# Side-chain changes in a minibinder against UPF0235 protein FHS83_001546

The starting design is an 86-residue minibinder that rests two helices against the loops and strands of its target, UPF0235 protein FHS83_001546 from Alphaproteobacteria. All structures and binding outcomes here are computed rather than measured.

Target sequence: MDETVTFHVRLTPKGGRDAVEGWETASDGSRHVKARVRAVPEDGKANAALVQLLAKTLGVPKSAIEIVAGATARLKRIEARGENLRARLEAL

Starting design: GDGDDDDDDRRELREIILTMQAFLEDPLHYYRLIRNQGATPALIADLEEAKREAIEIADEYLAETKNPNARRYLERYKRYVEAIGQ

Computed backbone of the complex, before any changes:
């Protein structure tokens, strides 16, 4: 069944590797996925790397991943579409 | 002078500034929370971790770059971050 899920990612650019590092609870109690990419923020490079990383991790095409808020911030809101995505997100 | 080296230095400096601004978000966020809500051990720890992260990336750039303007910016950046919450 195709699902649309929305979640937050806190991205570390220039992070030495491209990796999804699991869920983290922020000081205010909110939850986000930690991710890092080698790419720097300039010219959308880090955002492009993040979309590719998330698509690979969640098993969906890049076109199924969208940064819907926070394009210029480390904390971003992501929308993803695909089968069984909520379960896959919970397993990170 | 004018030419490829100056353009490379300007591009490098722009990349460094944009990257270091991204790493400044969390120290400033936690500092504002402390100012508005008061310090707790958790907020102090989060601020100090965010400052360490920013300093680490600045030091990584300082180990890589020979660009004098980038080095000056990074040294000022580190002093600024170290002073947050002092």
């Amino acid at each position: 069944m195709d699902e649309t899920v929305t979640f937050h990612v806190r991205l570390t650019p220039k992070g030495g590797r491209d990796a999804v590092e699991g869920w983290e609870t922020a000081s205010d109690g909110s939850r986000h996925v930690k991710a890092r990419v080698r790419a720097v923020p300039e010219d959308g490079k880090a955002n492009a790397a993040l979309v590719q990383l998330l698509a690979k991790t969640l098993g969906v095409p890049k076109s199924a991943i969208e940064i819907v808020a926070g394009a210029t911030a480390r904390l971003k809101r992501i929308e993803a579409r695909g089968e069984n995505l909520r379960a896959r997100l919970e397993a990170l | 002078g004018d030419g490829d080296d100056d353009d490379d230095d300007r591009r490098e400096l722009r990349e460094i500034i944009l990257t270091m601004q991204a790493f400044l978000e969390d120290p400033l966020h936690y500092y504002r929370l402390i100012r508005n809500q008061g310090a707790t051990p958790a907020l102090i720890a989060d601020l100090e971790e965010a400052k360490r992260e920013a300093i680490e990336i600045a030091d990584e750039y300082l180990a890589e770059t020979k660009n004098p303007n980038a080095r000056r910016y990074l040294e000022r950046y580190k002093r600024y971050v170290e002073a947050i919450g002092q």

On binder helix 1, R14, E15 and L18 meet the target loop running from V40 to D43. Further along, T19 touches target K14 and P41, F23 lies against T12, P13 and R74, A22 and E25 sit beside R74, and D26 pairs with R10. On helix 2, D46 hydrogen-bonds to target S27, E53 pairs with R10 and R74, and I57, E60, Y61 and E64 surround K14. Each candidate changes one binder residue and is compared with the working design, the best so far.

(1) F23→W enlarges the helix 1 ring that lies against target T12, P13 and R74. Predicted binding drops sharply. The candidate has no reliable placement on the target, so its contacts cannot be read. The space may fit a phenyl ring too closely to admit an indole.

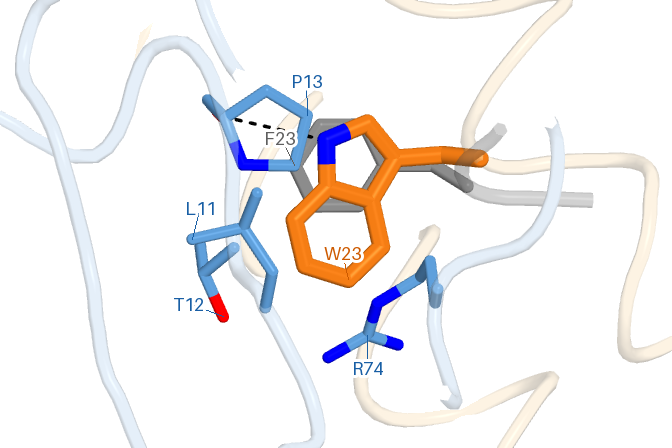
F23→W beside target L11, T12, P13 and R74, with the old side chain gray, the new one orange and target residues blue. Only one of the repeated predictions is pictured each time, with dashes for its possible hydrogen bonds; a bond that most other predictions lack is treated as absent in the text.

(2) E53→D shortens the helix 2 acid that forms salt bridges with target R10 and R74. Relative to the working design, this reduces modelled binding. The complex becomes uncertain. Aspartate keeps the charge but is one methylene shorter, and probably cannot reach both arginines as well.

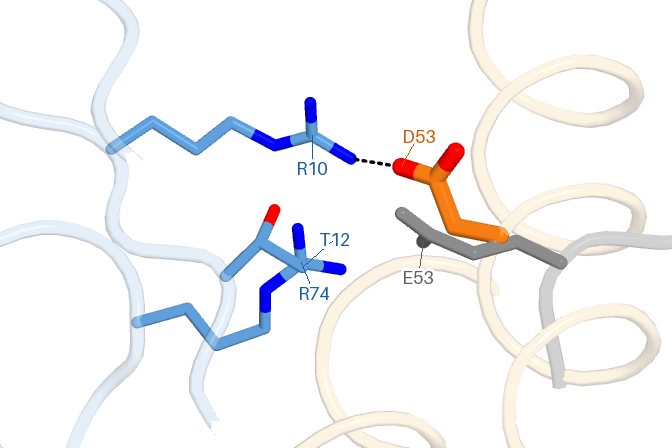
E53→D with target R10, T12 and R74.

(3) Y61→F removes the hydroxyl from a helix 2 ring that packs against target K14. The result is a much worse predicted binder. No dependable pose emerges. The hydroxyl may matter in this charged neighbourhood, although the tyrosine's contacts show no hydrogen bond to the target that would explain it.

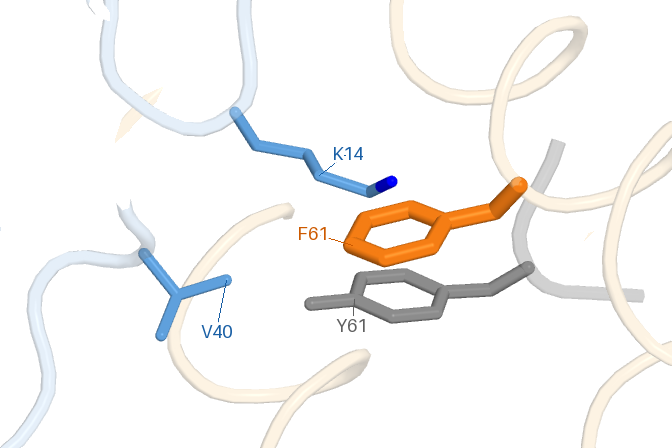
Y61→F with target K14 and V40.

(4) D26→E lengthens the helix 1 acid paired with target R10. Predicted binding goes up. E26 keeps that salt bridge and adds one to R74, while binder E25 stops packing on R74. The extra reach likely lets one carboxylate serve both arginines. The change is carried into the working design.

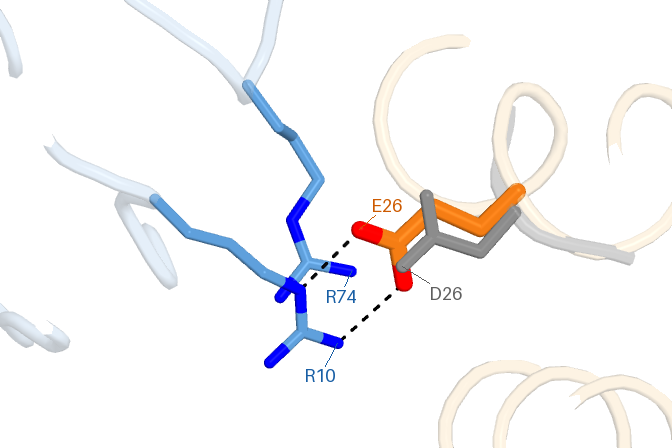
D26→E with target R10 and R74.

(5) I57→L moves the branch point of a helix 2 side chain that rests on target K14. The change greatly reduces modelled binding. The binder no longer settles into a clear position. Since size and hydrophobicity are preserved, the shape of isoleucine seems to matter, either against the lysine or within the binder.

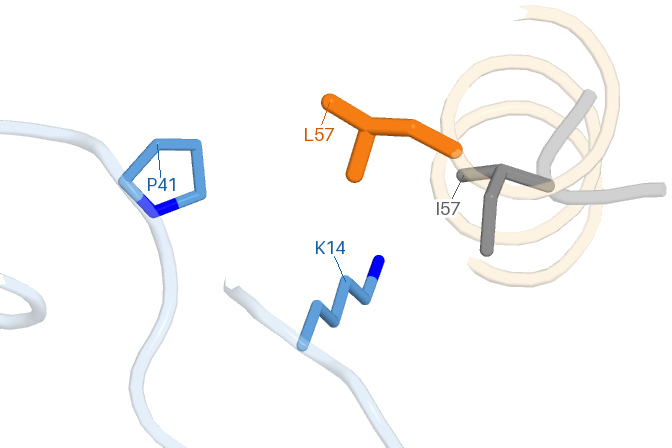
I57→L with target K14 and P41.

(6) A22→Y puts a large ring on helix 1, where alanine only grazes target P41 and R74. This makes for a better predicted binder. Y22 packs against P13, P41, T72, A73 and R74 and hydrogen-bonds to the A73 backbone. Binder E26 now also packs on R74, while T19 leaves target K14 and E25 loses its bond to the R74 backbone. The ring appears to fill vacant space between target loops. Y22 joins E26 in the working design.

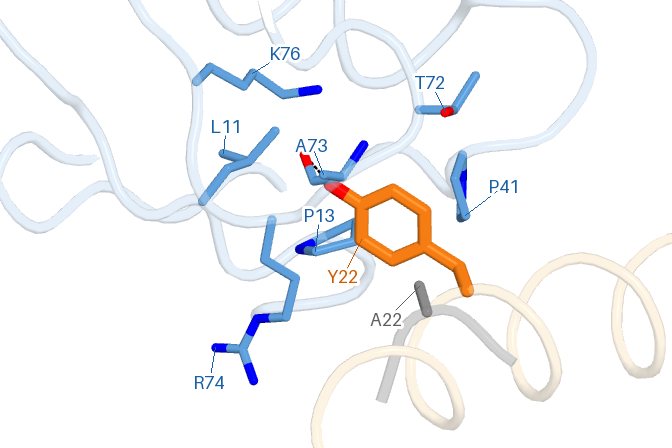
A22→Y with target P13, P41, T72, A73 and R74.

(7) E25→Q neutralizes a helix 1 residue that now has no steady contact with the target. Predicted binding stays about the same. Q25 hydrogen-bonds to the backbone of target T72 and R74. However, binder Y22 trades its A73 backbone bond for one to L11 and leaves T72, and binder R14 stops packing on E42. Gains and losses plausibly cancel, and E25 is retained.

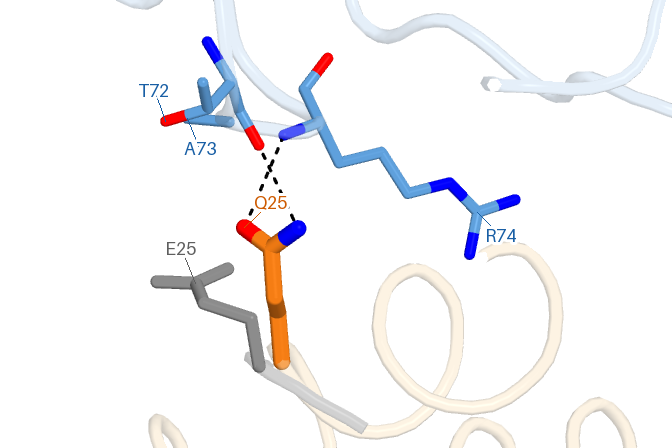
E25→Q with target T72, A73 and R74.

(8) Y22→I substitutes a branched aliphatic side chain for the ring that spans target P13, P41 and T72 to R74. Modelled binding is reduced. I22 touches only P41 and R74 and makes no backbone hydrogen bond. Binder T19 regains target K14, but binder R14 loses its packing on E42 and its salt bridge to D43. Isoleucine is probably too short to bridge the loops.

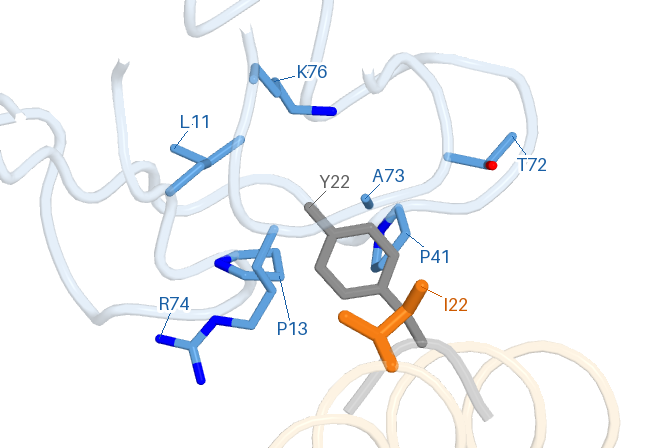
Y22→I with target P13, P41, T72, A73 and R74.

(9) I57→Q places a polar amide where isoleucine packs against target K14. The candidate is predicted to be a far worse binder. Q57 merely brushes P13 and K14, and the binder loses the R14 salt bridge to D43 and the Y22 contact with T72. Together with the leucine result, this suggests a need for both the nonpolar surface and the shape of isoleucine.

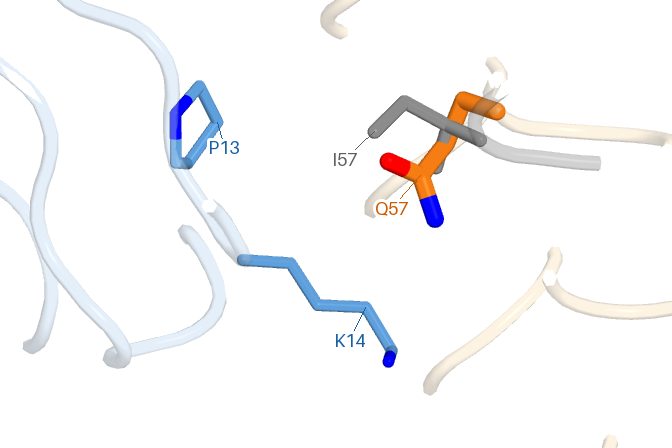
I57→Q with target P13 and K14.

(10) Y61→V replaces the ring lying along target K14 with a small branched group. Predicted binding falls steeply. The candidate cannot be placed with confidence. Valine lacks both the ring and the hydroxyl, and the phenylalanine result suggests that restoring the ring alone would not suffice.

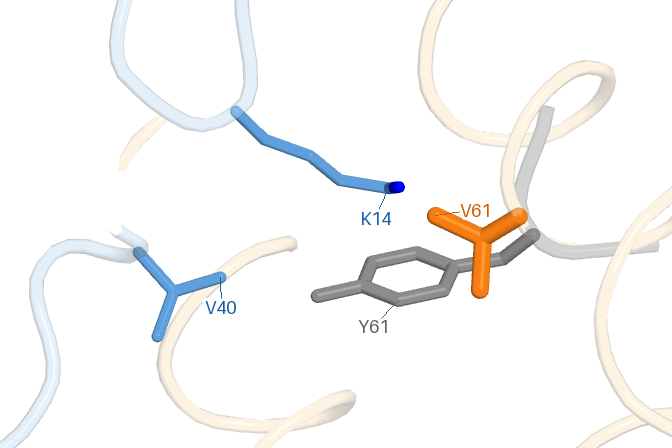
Y61→V, laid onto the earlier design's pose, with target K14 and V40.

(11) E15→M removes a helix 1 charge that touches target V40 and lies near the like-charged E42. The change reduces expected binding. M15 still packs on V40, and binder E60 gains a salt bridge to target K14, but binder R14 loses its hold on E42 and D43. E15 may help position its neighbouring arginine, a benefit that could outweigh the repulsion.

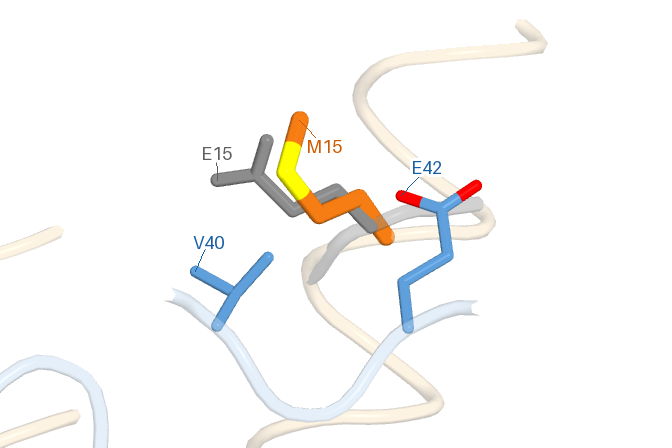
E15→M with target V40 and E42.

(12) T19→N exchanges the helix 1 threonine resting on target P41 for an amide. This makes for a much poorer predicted binder. Its position on the target is unresolved. Threonine's methyl group probably suits the proline ring better than a polar amide does, and asparagine may also weaken the helix.

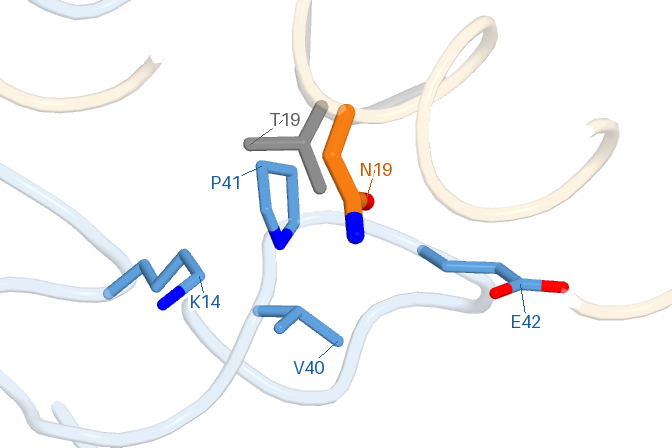
T19→N with target K14, V40, P41 and E42.

(13) Y61→Q offers target K14 a flexible amide in place of the ring packed against it. Modelled binding goes far down. Q61 both packs on and hydrogen-bonds to K14, and binder T19 touches that lysine again. At the acidic loop, binder R14 loses its E42 packing and D43 salt bridge, and E15 is no longer close to E42. Across the substitutions at position 61, the inference is that ring and polar tip are needed together.

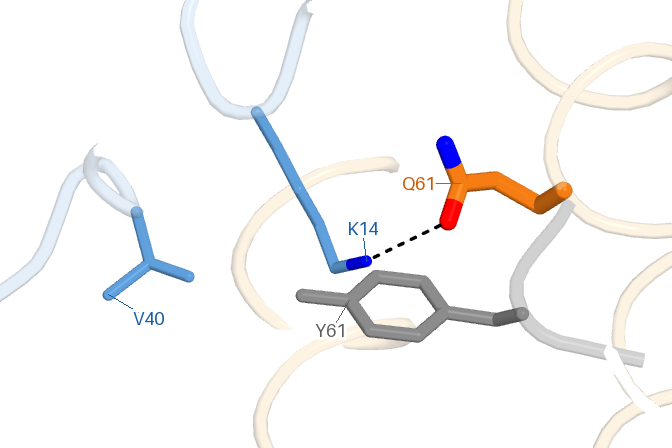
Y61→Q with target K14 and V40.

(14) Y31→A strips the ring from a helix 1 residue with no steady target contact. The change improves predicted binding. A31 makes no steady contact either, so the interface does not explain the gain. An effect on the binder's own fold is possible, since alanine favors helices. A31 is carried forward with Y22 and E26.

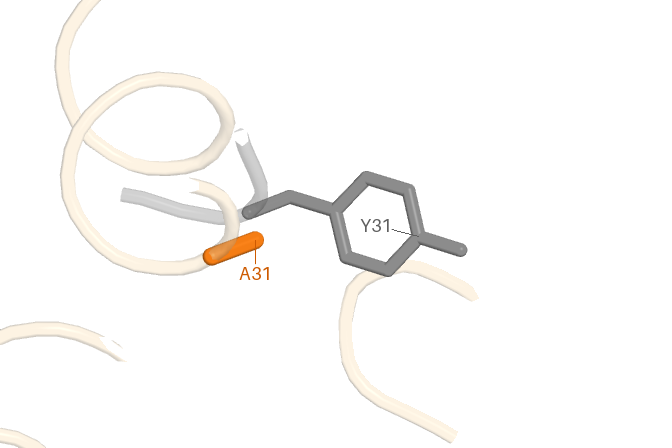
Y31→A, with no target residue near enough to be drawn.

(15) E26→D restores the shorter acid where glutamate pairs with target R10 and R74 and packs on R74. The candidate is a far worse binder in the prediction. D26 reaches only R10. Binder E25 picks up target A73, but Y22 loses T72 and A73, and binder A42 leaves S27. This agrees with candidate 4 and suggests that the link to R74 also helps seat the tyrosine.

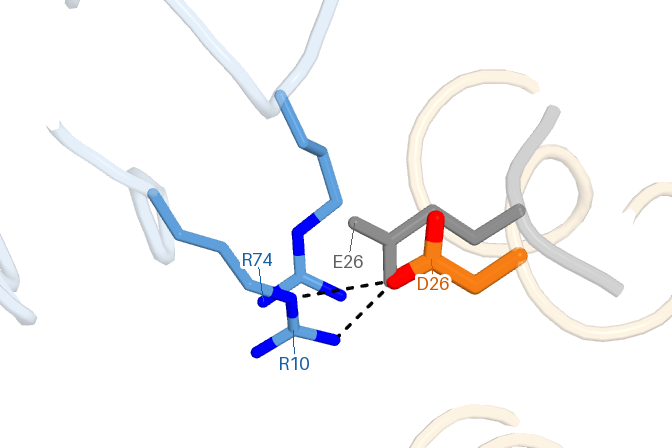
E26→D with target R10 and R74.

(16) Y22→F removes the hydroxyl from the ring that lies among the target loops and bonds to the A73 backbone. Predicted binding goes down. F22 keeps the packing against P13, P41, T72, A73 and R74, but the hydrogen bond is gone. That bond is therefore the likely source of tyrosine's advantage over phenylalanine.

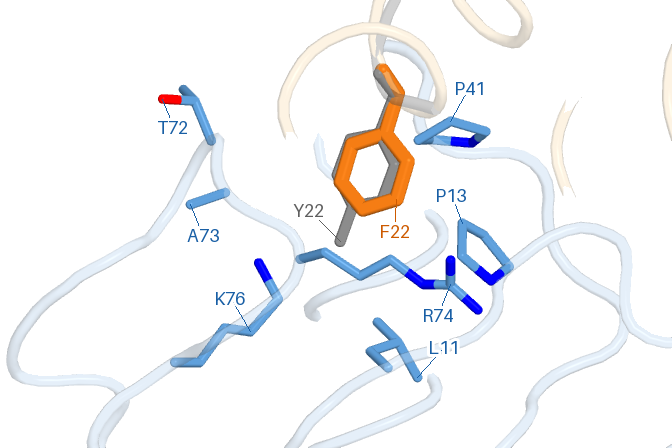
Y22→F with target P13, P41, T72, A73 and R74.

(17) Y22→N puts a short amide in place of the same ring, with its broad packing and its bond to target A73. Modelled binding is reduced. N22 hydrogen-bonds to the T72 backbone but packs only on P41. A polar group apparently cannot make up for the missing surface.

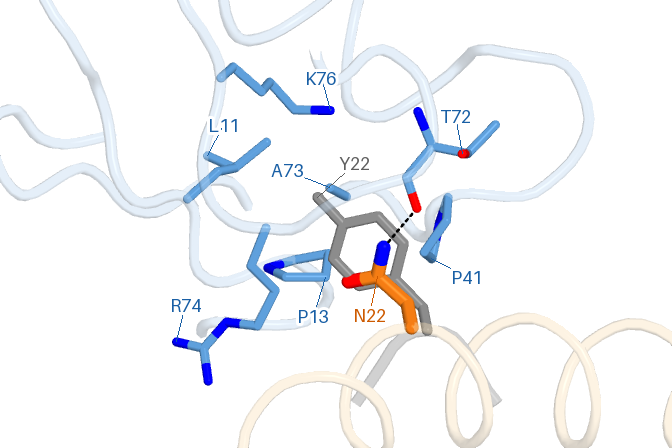
Y22→N with target P13, P41, T72, A73 and R74.

The best design overall is candidate 14, which carries A22→Y, D26→E and Y31→A. Its interface is modelled with confidence, and it is predicted to bind far better than the starting design.

Final design: GDGDDDDDDRRELREIILTMQYFLEEPLHYARLIRNQGATPALIADLEEAKREAIEIADEYLAETKNPNARRYLERYKRYVEAIGQ

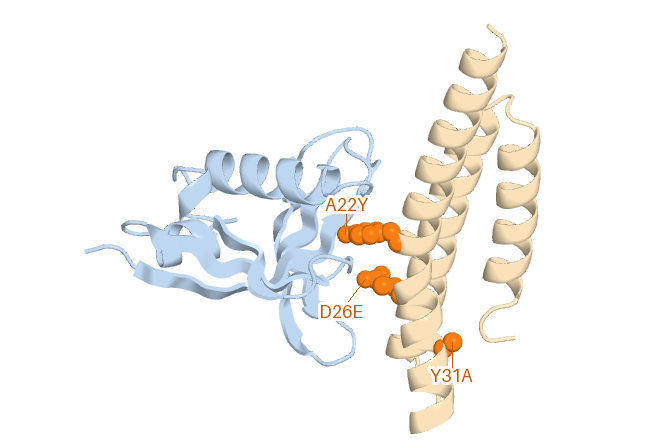
The final complex, with the target pale blue, the binder pale orange and the side chains that differ from the start as orange spheres.

The predictions favor a binder that meets target R10 and R74 with long acids, glutamate rather than aspartate at both 26 and 53. Between the target loops, they favor tyrosine at 22, which combines broad packing with a backbone hydrogen bond. Beside it, phenylalanine at 23 covers T12, P13 and R74, and threonine at 19 rests on P41. Target K14 is best served by isoleucine at 57 and tyrosine at 61, with salt bridges from E60 and E64, which were not varied. At the acidic loop, binder R14 pairs with E42, and glutamate at 15 is preferred to methionine despite the nearby like charge. Away from the interface, alanine is favored at 31 for reasons that remain unclear.

The changes to avoid, on these predictions, are shortening either arginine-facing acid, enlarging the ring at 23, removing either interface tyrosine's hydroxyl or ring, reshaping the side chain at 57, and placing an amide at 19 or 57. A new hydrogen bond, as at 25 or 61, brings no predicted gain when other contacts are lost along with it.